The target was a bacterial protein containing a thymidylate kinase-like domain.

Target sequence: MPRHPPVSLLTFSGIDAAGKSTQIGLLCDRLRQLGHPTAVHWIRGGYTPRLNSLKALARRVGAPAPGRTAAREAAFQRPWIRRGWLTLALLDLLIEIGVRVRVKCWLGWVVVCDRYLSDTLIDFRLNFPAEGIDRWWLWHLLARVAPRPDVSVLLLVPVAESVRRSDVKREPYRESVEILARRLALYWDLANDSGCCVLDGTRPVEELASAIAAASGLPAHSGAYQPAA

The site centred on a target helix bearing hydrophobic residues (Ile95, Val99, Val103, Trp106, Leu107) and basic ones (Arg100, Arg102, Lys104). Around it lay the Gly108–Trp109 loop, the N-terminal segment and Arg144.

Starting design, a 91-residue minibinder: MSRKLSPGELLELVFKIDLPEIREVLRNPENREVAFENFRRYFREFLRELAGSGEAADAISDEDIEALMGFFDGDPEAFERFLRALEEASR

Modelled complex:
């Protein structure tokens, strides 16, 4: 019997410090131990290496100095700059999701995406509320072309826990509590849609890993984690 | 000492497709078998999703989809030629 993976595409959504990276790592380790080629794709709308190269080029032709400055915020208040950036971000995601992810799924990899279309839309709604990205034809094209995940994991913690975990990590660039709360509310709206595997990120790591494995159709673990000799 | 980029190297730079990784994984015959089965299944599903969009449904029938899939079934070496082309492009 050929060893066919039970799933081809899994996505992990949720707010920062909810435990996505830990669970992705555990899932990928388990998939690889079962002999499945496994790839992780980080889907970060508007903040890809290709877009960072464009920012560097813009500085060389006289754009304002980089950084989180009033000049950067003022530039994004201009509609044509904002819409141009969003167009480039969507085209970049079309390549990442429509080509790179899809090719690996078709060739037998199990692809695990850290964030996906819903995370991207939430980011765009929070950062560019006036643009209505979900009405853009390019967004519809991306949504049409993007492969449908076999499992969508939504991993959430309360805002206070996200802040506490971020403090432990000493993260220097964090969203305010108000923005985190709005983001969490948008993720809960997503949870009300069918198809998400919604998990409480405050539960023990092993419990979450077992739930994700079960949702992914992986065989039952041999009880508890058992290191080989 | 001059070094020109192959088409595969240009593809890697533009689309960030890691052709050497794909080639290495697919050297295993079992992985090639799984890849062929996945390609046939997901390409068929992709065509059906595209056809289900109304305008595409009028343009692409289930019969057209099966004719396309029959092309790959009628030439089992087509997938192997595709894999060899990927290997050559990665040089």
């Amino acid at each position: 019997m050929p060893r066919h993976p039970p799933v081809s595409l899994l996505t992990f959504s949720g707010i920062d410090a909810a435990g996505k990276s830990t669970q992705i790592g555990l899932l990928c380790d388990r998939l690889r131990q079962l002999g499945h080629p496994t790839a992780v794709h980080w889907i970060r709308g508007g903040y890809t290496p290709r877009l960072n190269s464009l920012k560097a080029l813009a500085r060389r032709v006289g754009a304002p100095a980089p950084g989180r400055t009033a000049a950067r915020e003022a530039a994004f208040q201009r509609p044509w700059i904002r819409r141009g950036w969003l167009t480039l971000a969507l085209l970049d995601l079309l390549i990442e999701i429509g080509v790179r992810v899809r090719v690996k799924c078709w060739l037998g990899w199990v692809v695990v995406c850290d964030r996906y279309l819903s995370d991207t839309l939430i980011d765009f709604r929070l950062n560019f509320p006036a643009e209505g990205i979900d009405r853009w034809w390019l967004w519809h094209l991306l949504a049409r072309v993007a492969p449908r995940p076999d499992v969508s994991v939504l991993l959430l913690v309360p805002v206070a826990e996200s802040v506490r975990r971020s403090d432990v990590k000493r993260e220097p660039y964090r969203e305010s509590v108000e923005i985190l709360a709005r983001r969490l509310a948008l993720y809960w709206d997503l949870a009300n849609d069918s198809g998400c595997c919604v998990l409480d990120g405050t539960r023990p790591v092993e419990e979450l890993a077992s739930a994700i494995a079960a949702a992914s159709g992986l065989p039952a673990h041999s009880g508890a984690y058992q290191p080989a000799a | 000492m001059s070094r020109k980029l192959s088409p595969g190297e240009l593809l890697e730079l533009v689309f960030k497709i890691d052709l050497p990784e794909i080639r290495e994984v697919l050297r295993n015959p079992e992985n090639r078998e799984v890849a062929f089965e996945n390609f046939r299944r997901y390409f068929r599903e992709f065509l059906r999703e595209l056809a289900g969009s109304g305008e595409a449904a009028d343009a692409i029938s289930d019969e057209d989809i099966e004719a396309l899939m029959g092309f790959f079934d009628g030439d089992p070496e087509a997938f192997e030629r595709f894999l060899r082309a990927l290997e050559e492009a990665s040089r």

All structures were computed, and every verdict on binding came from prediction rather than measurement. Each variant was compared with the baseline, the best design up to that point.

## Variant 1: K16R

Lys16, in binder helix 1, lay against target Arg50 and Arg100 and made a backbone hydrogen bond to Arg100. K16R left predicted binding about the same and was not kept. Arginine retained that bond, which needs no particular side chain, and traded Arg50 for Pro49, though its charge sat near Arg100.

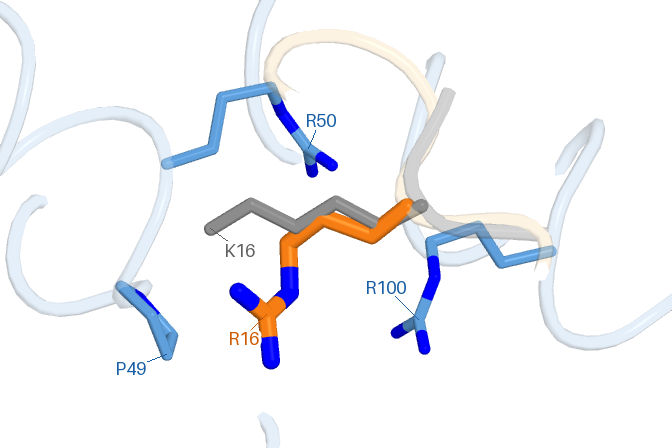
K16R, with the old side chain in gray, the new one in orange and target Pro49, Arg50 and Arg100 in blue. Each close-up shows one of several predicted models, with close polar atoms joined by dashes; the description keeps to bonds found in a majority of the models.

## Variant 2: I17E

I17E replaced a helix 1 isoleucine that grazed target Val99 and Arg100. The variant was a poorer predicted binder and could not be placed reliably. A carboxylate may be costly in this partly nonpolar setting, even near an arginine.

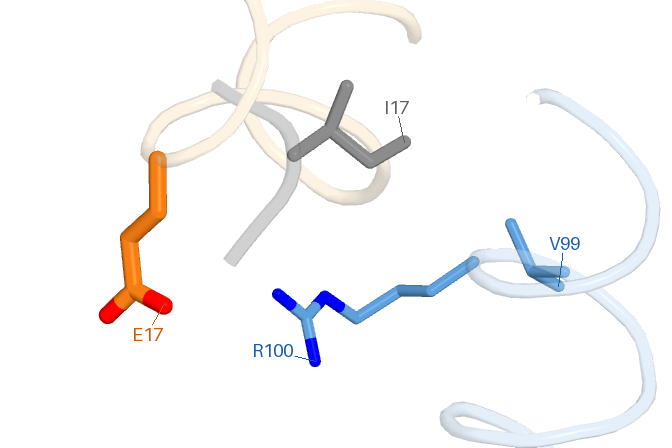
I17E laid onto the baseline pose, with target Val99 and Arg100.

## Variant 3: E33Y, R41L, F46Q

In binder helix 2, Glu33 had no lasting target contact, Arg41 brushed target His4 and Ser8, and Phe46 rested on Arg102 and Trp106. Together the mutations were predicted to weaken binding. No dependable pose emerged. Lost aromatic packing at position 46 is a plausible cause, but was not tested alone.

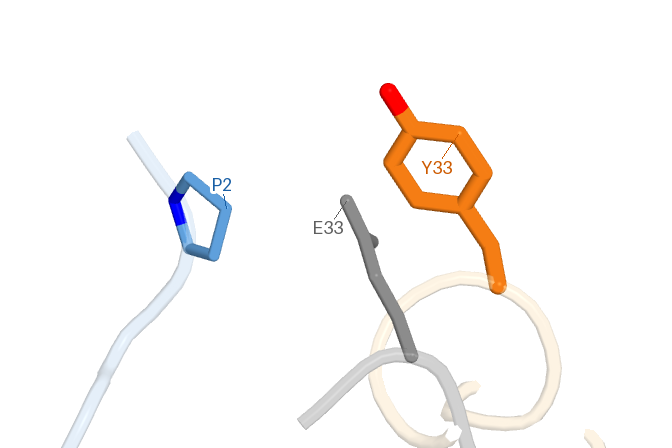
E33Y laid onto the baseline pose, with target Pro2.

## Variant 4: V34D

Binder Val34, in helix 2, packed against target Arg3 and His4. Aspartate here made a poorer predicted binder, with an uncertain pose. Nonpolar packing may matter more at this spot than charge pairing, and aspartate also tends to destabilize helices.

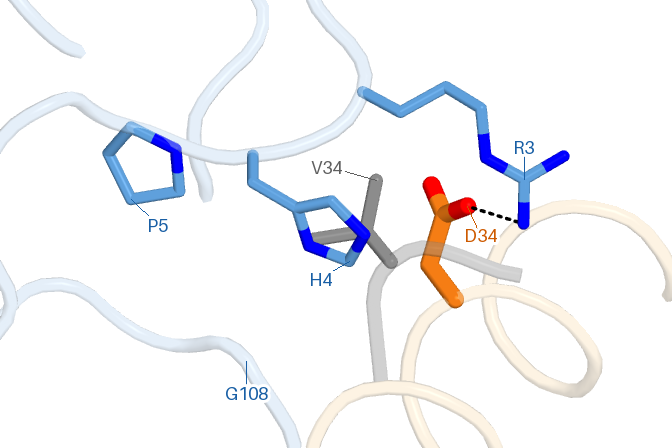
V34D with target Arg3, His4, Pro5 and Gly108.

## Variant 5: F79N

F79N put a small polar residue in place of a helix 5 phenylalanine that touched target Leu107. It was predicted to strengthen binding greatly and became the baseline. Asn79 made no persistent target contact, while binder Phe72 now packed against target Val103 and Leu107. That repacking may explain the gain better than any property of asparagine itself.

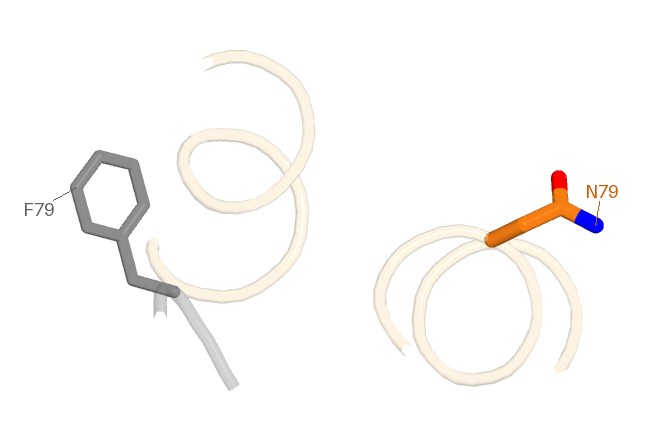
F79N, with the old binder laid onto the new pose and no target residue close enough to draw.

## Variant 6: K16R

K16R was tried on the new baseline, where binder Lys16 made only its backbone hydrogen bond to target Arg100. Predicted binding was essentially unchanged, so lysine stayed. Arg16 had no stable target partner. Binder Val34 lost its contact with target His4, and binder Phe39 its backbone bond to Trp106, at no evident cost.

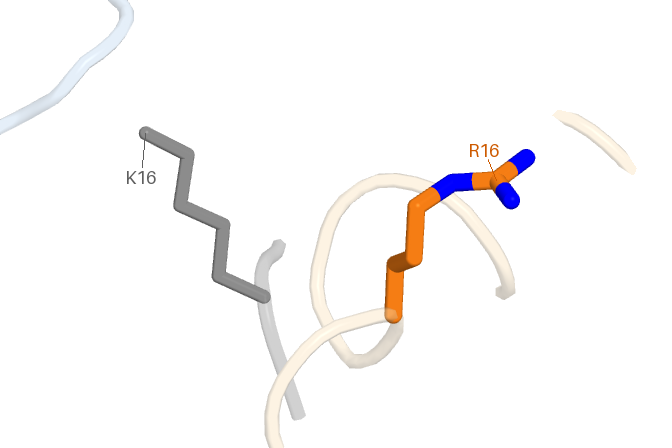
K16R, with the old binder laid onto the new pose and no target residue within drawing range.

## Variant 7: N31V

Asn31, in binder helix 2, lightly touched target Gly35 and Pro37. N31V gave a much poorer predicted binder. Valine packed against target Met1 and binder Asp18 gained salt bridges to Arg100 and Lys104, while binder Val34 lost His4. These contacts do not readily explain the drop.

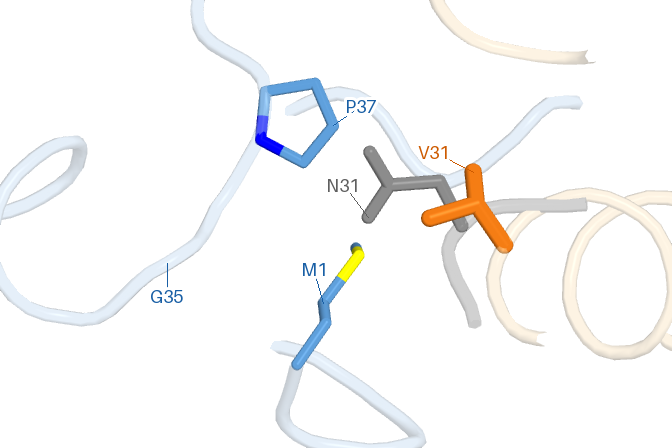
N31V with target Met1, Gly35 and Pro37.

## Variant 8: N38L

Binder Asn38, in helix 2, hydrogen-bonded to the backbone of target Cys105 and sat against Gly108. Leucine was predicted to weaken binding sharply, and the complex could not be modelled with confidence. Although similar in size, leucine lacks the amide, so it probably left target backbone without a polar partner.

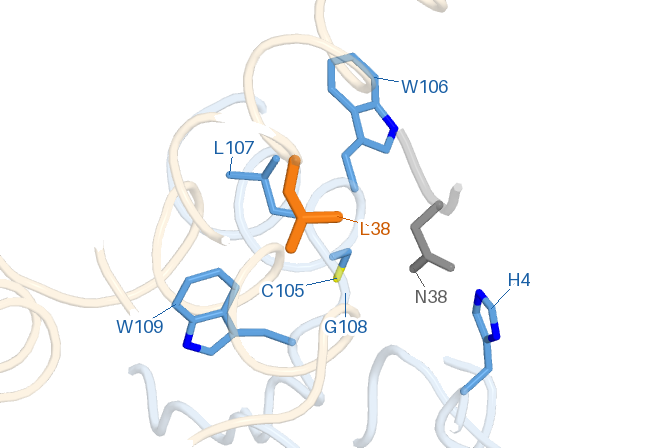
N38L laid onto the baseline pose, with target His4 and Cys105 through Trp109.

## Variant 9: K16Y, E21Y, A35E

In binder helix 1, Lys16 made its backbone bond to target Arg100 and Glu21 formed a salt bridge with Lys104. Ala35, in helix 2, touched target Leu107. The triple mutant was a far poorer predicted binder and had no trustworthy pose. A charge pushed against Leu107 or the lost salt bridge could be responsible, but the effects were not separated.

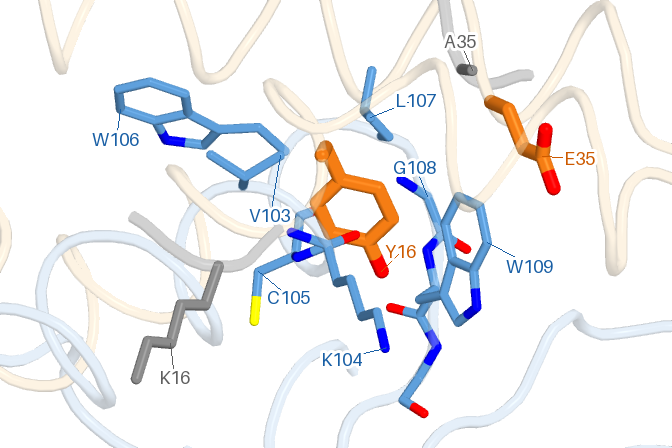
K16Y and A35E laid onto the baseline pose, with target Val103 through Val110.

## Variant 10: Y42R

Y42R replaced a helix 2 tyrosine lying against target Trp106. This was a better predicted binder and became the baseline, carrying F79N along. Arg42 kept the Trp106 contact and hydrogen-bonded to target Ser8, probably because its long side chain can lie along a ring and still reach a polar partner.

The pose also shifted, which may have contributed. Binder Val14 met target Ile95 and Arg100, and binder Phe15 moved from Ile95 to Arg100. Binder Lys16 lost its backbone bond and Glu21 its salt bridge.

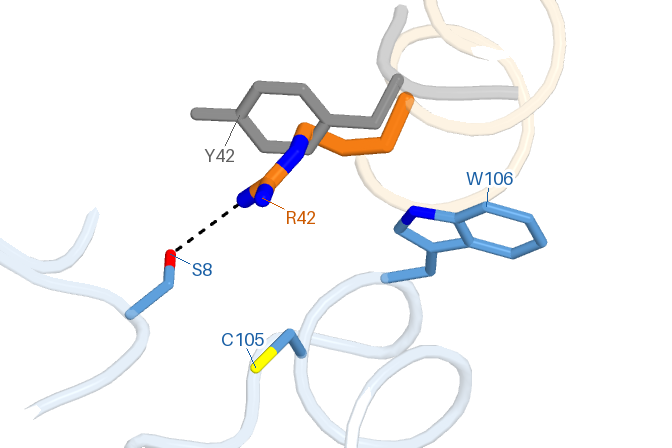
Y42R with target Ser8, Cys105 and Trp106.

## Variant 11: I17Y, F39Y, F72L

Binder Ile17 now touched target Pro49. Phe39, in helix 2, covered target Trp106 and Leu107 and shared a backbone hydrogen bond with Trp106, while Phe72, in helix 4, covered Val103 and Leu107. The combination was predicted to weaken binding. Tyr17 only skimmed Arg100, Tyr39 kept its Trp106 contacts but lost Leu107, and Leu72 lost Val103. Thinner hydrophobic coverage is a likely reason, though no one mutation can be blamed.

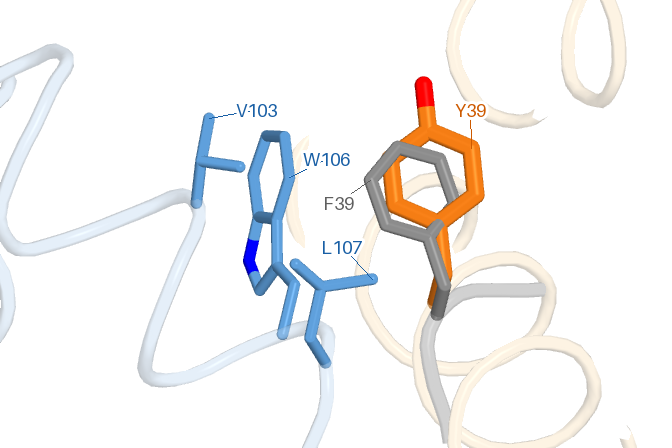
F39Y with target Val103, Trp106 and Leu107.

## Variant 12: F15L

Phe15, in binder helix 1, spanned target Val99, Arg100 and Val103. F15L made little difference to predicted binding and was set aside. Leucine reached only Arg100, and binder Val14 lost its contact with that residue. The ring's extra reach appeared dispensable.

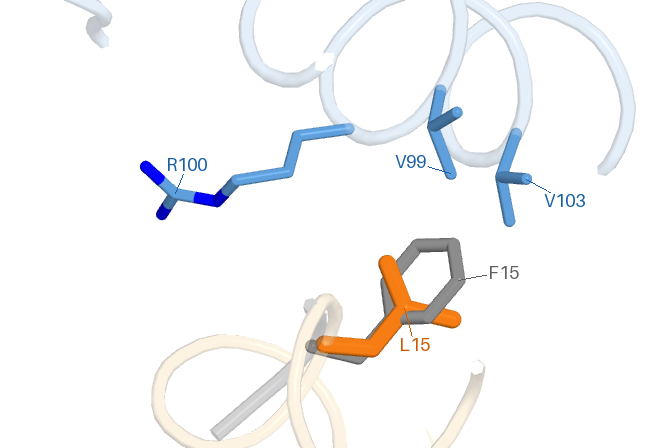
F15L with target Val99, Arg100 and Val103.

## Variant 13: E21H, E37R, E87L

Three binder glutamates were replaced. Glu21 grazed target Thr38 and Trp109, Glu37 in helix 2 formed a salt bridge with target Arg3, and Glu87 in helix 5 had no steady partner on the target. The result was a much poorer predicted binder whose placement was unresolved. Charge reversal beside Arg3 may have caused repulsion, as may the more positive binder overall at this basic site.

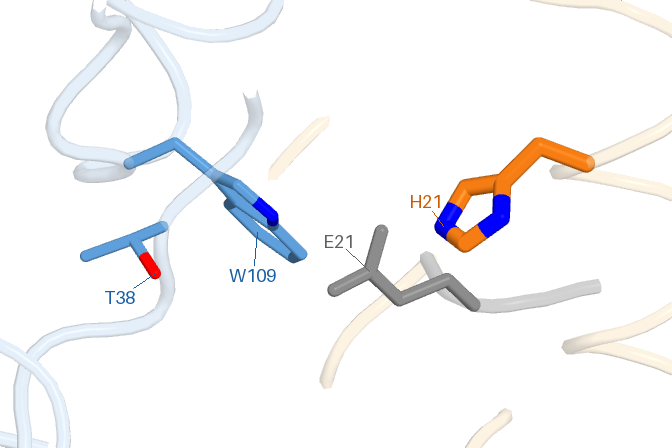
E21H laid onto the baseline pose, with target Thr38 and Trp109.

## Variant 14: K16E

K16E reversed the charge of binder Lys16, which had no consistent target contact in this baseline. The mutation was predicted to weaken binding. Glu16 regained the backbone bond to target Arg100, but binder Phe15 moved from Arg100 back to Ile95, and binder Val14 lost both. The bond seemingly did not repay the lost packing.

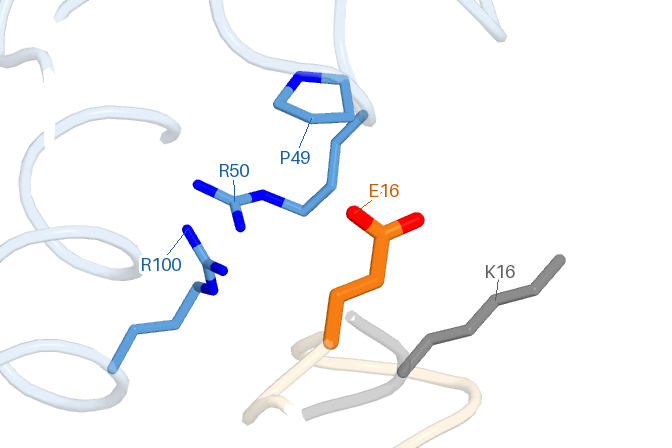
K16E with target Pro49, Arg50 and Arg100.

## Variant 15: N38V, F39W, L50N

In binder helix 2, Asn38 now hydrogen-bonded to the backbone of target Arg3, Phe39 engaged Trp106 and Leu107, and Leu50 just reached Arg144. Mutating all three was predicted to weaken binding severely, and no reliable pose was found. Loss of the Asn38 amide would agree with N38L, though the bulkier Trp39 or polar Asn50 could also have hurt.

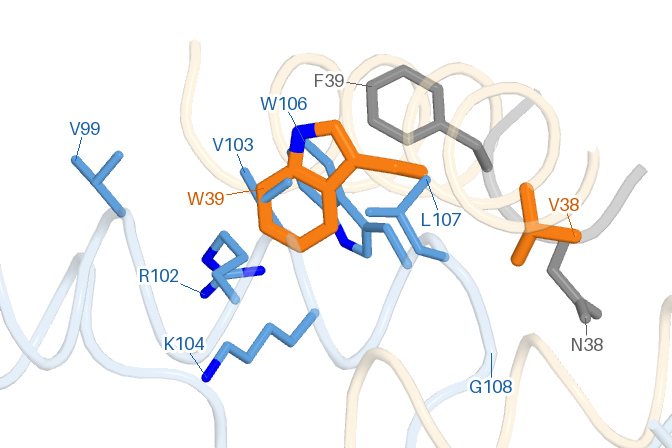
F39W and N38V laid onto the baseline pose, with target residues including Val103, Trp106, Leu107 and Gly108.

## Variant 16: F15L, G54P, N79F

Binder Phe15 contacted target Val99, Arg100 and Val103, whereas neither Gly54, in helix 3, nor Asn79 held a target contact. This variant was a better predicted binder and was kept. Leu15 touched only Arg100, binder Val14 lost Arg100, and binder Leu50 settled against target Arg144. Pro54 and Phe79 made no lasting contact with the target.

F15L alone had been neutral, and proline may have stiffened the binder near Leu50, but the cause was not isolated. The return of Phe79 showed that asparagine was not required there in this background.

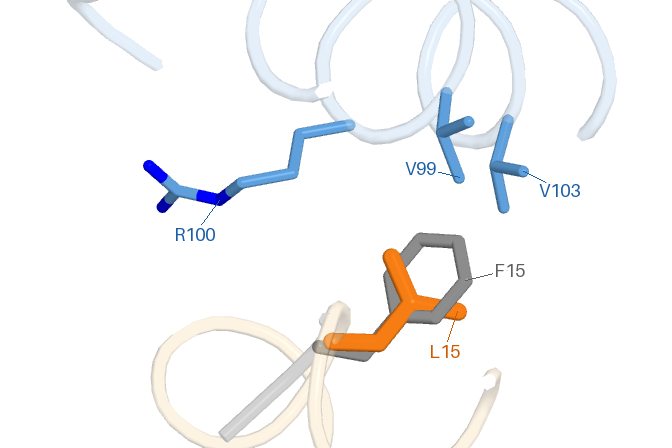
F15L with target Val99, Arg100 and Val103.

## Overall result

Variant 16 ranked highest, with a confidently modelled interface. It was a far better predicted binder than the starting design, from which it differed by F15L, Y42R and G54P.

Final sequence: MSRKLSPGELLELVLKIDLPEIREVLRNPENREVAFENFRRRFREFLRELAGSPEAADAISDEDIEALMGFFDGDPEAFERFLRALEEASR

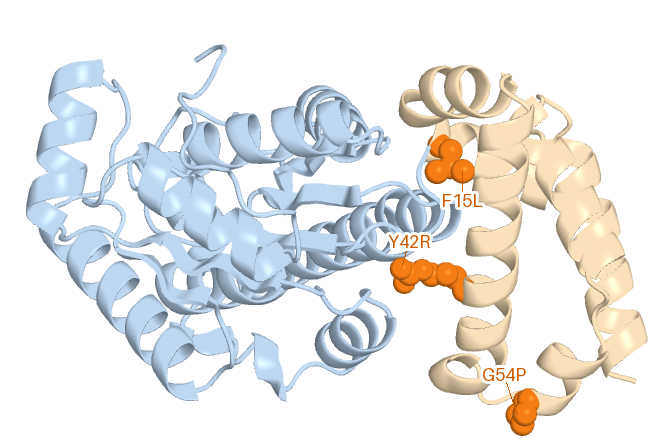
The final complex, with the target in pale blue, the binder in pale orange and side chains that differ from the start as orange spheres.

## What the predictions favored

The predictions favored broad hydrophobic coverage of target Val103, Trp106 and Leu107. Binder Phe39, Phe43, Phe46 and Phe72 supplied it, supported by Ile22, Ala35 and Met69. Aliphatic residues at binder positions 14, 25, 34 and 50 extended the packing, and position 15 accepted leucine or phenylalanine.

Around this core, the favored polar residues were asparagine at binder positions 31 and 38, both bonding to target backbone in the final model, and arginine at 42, reaching Ser8. Binder Asp18 paired with target Arg100 and Lys104, and binder Glu37 with Arg3, although neither acid was tested alone.

The predictions argued against hydrophobic replacements for the two asparagines and against acids at binder positions 16, 17 and 34, despite the nearby arginines. Less certainly, since the evidence came from combined mutations, they also disfavored shrinking the core aromatics, charging position 35 and placing a positive charge opposite target Arg3.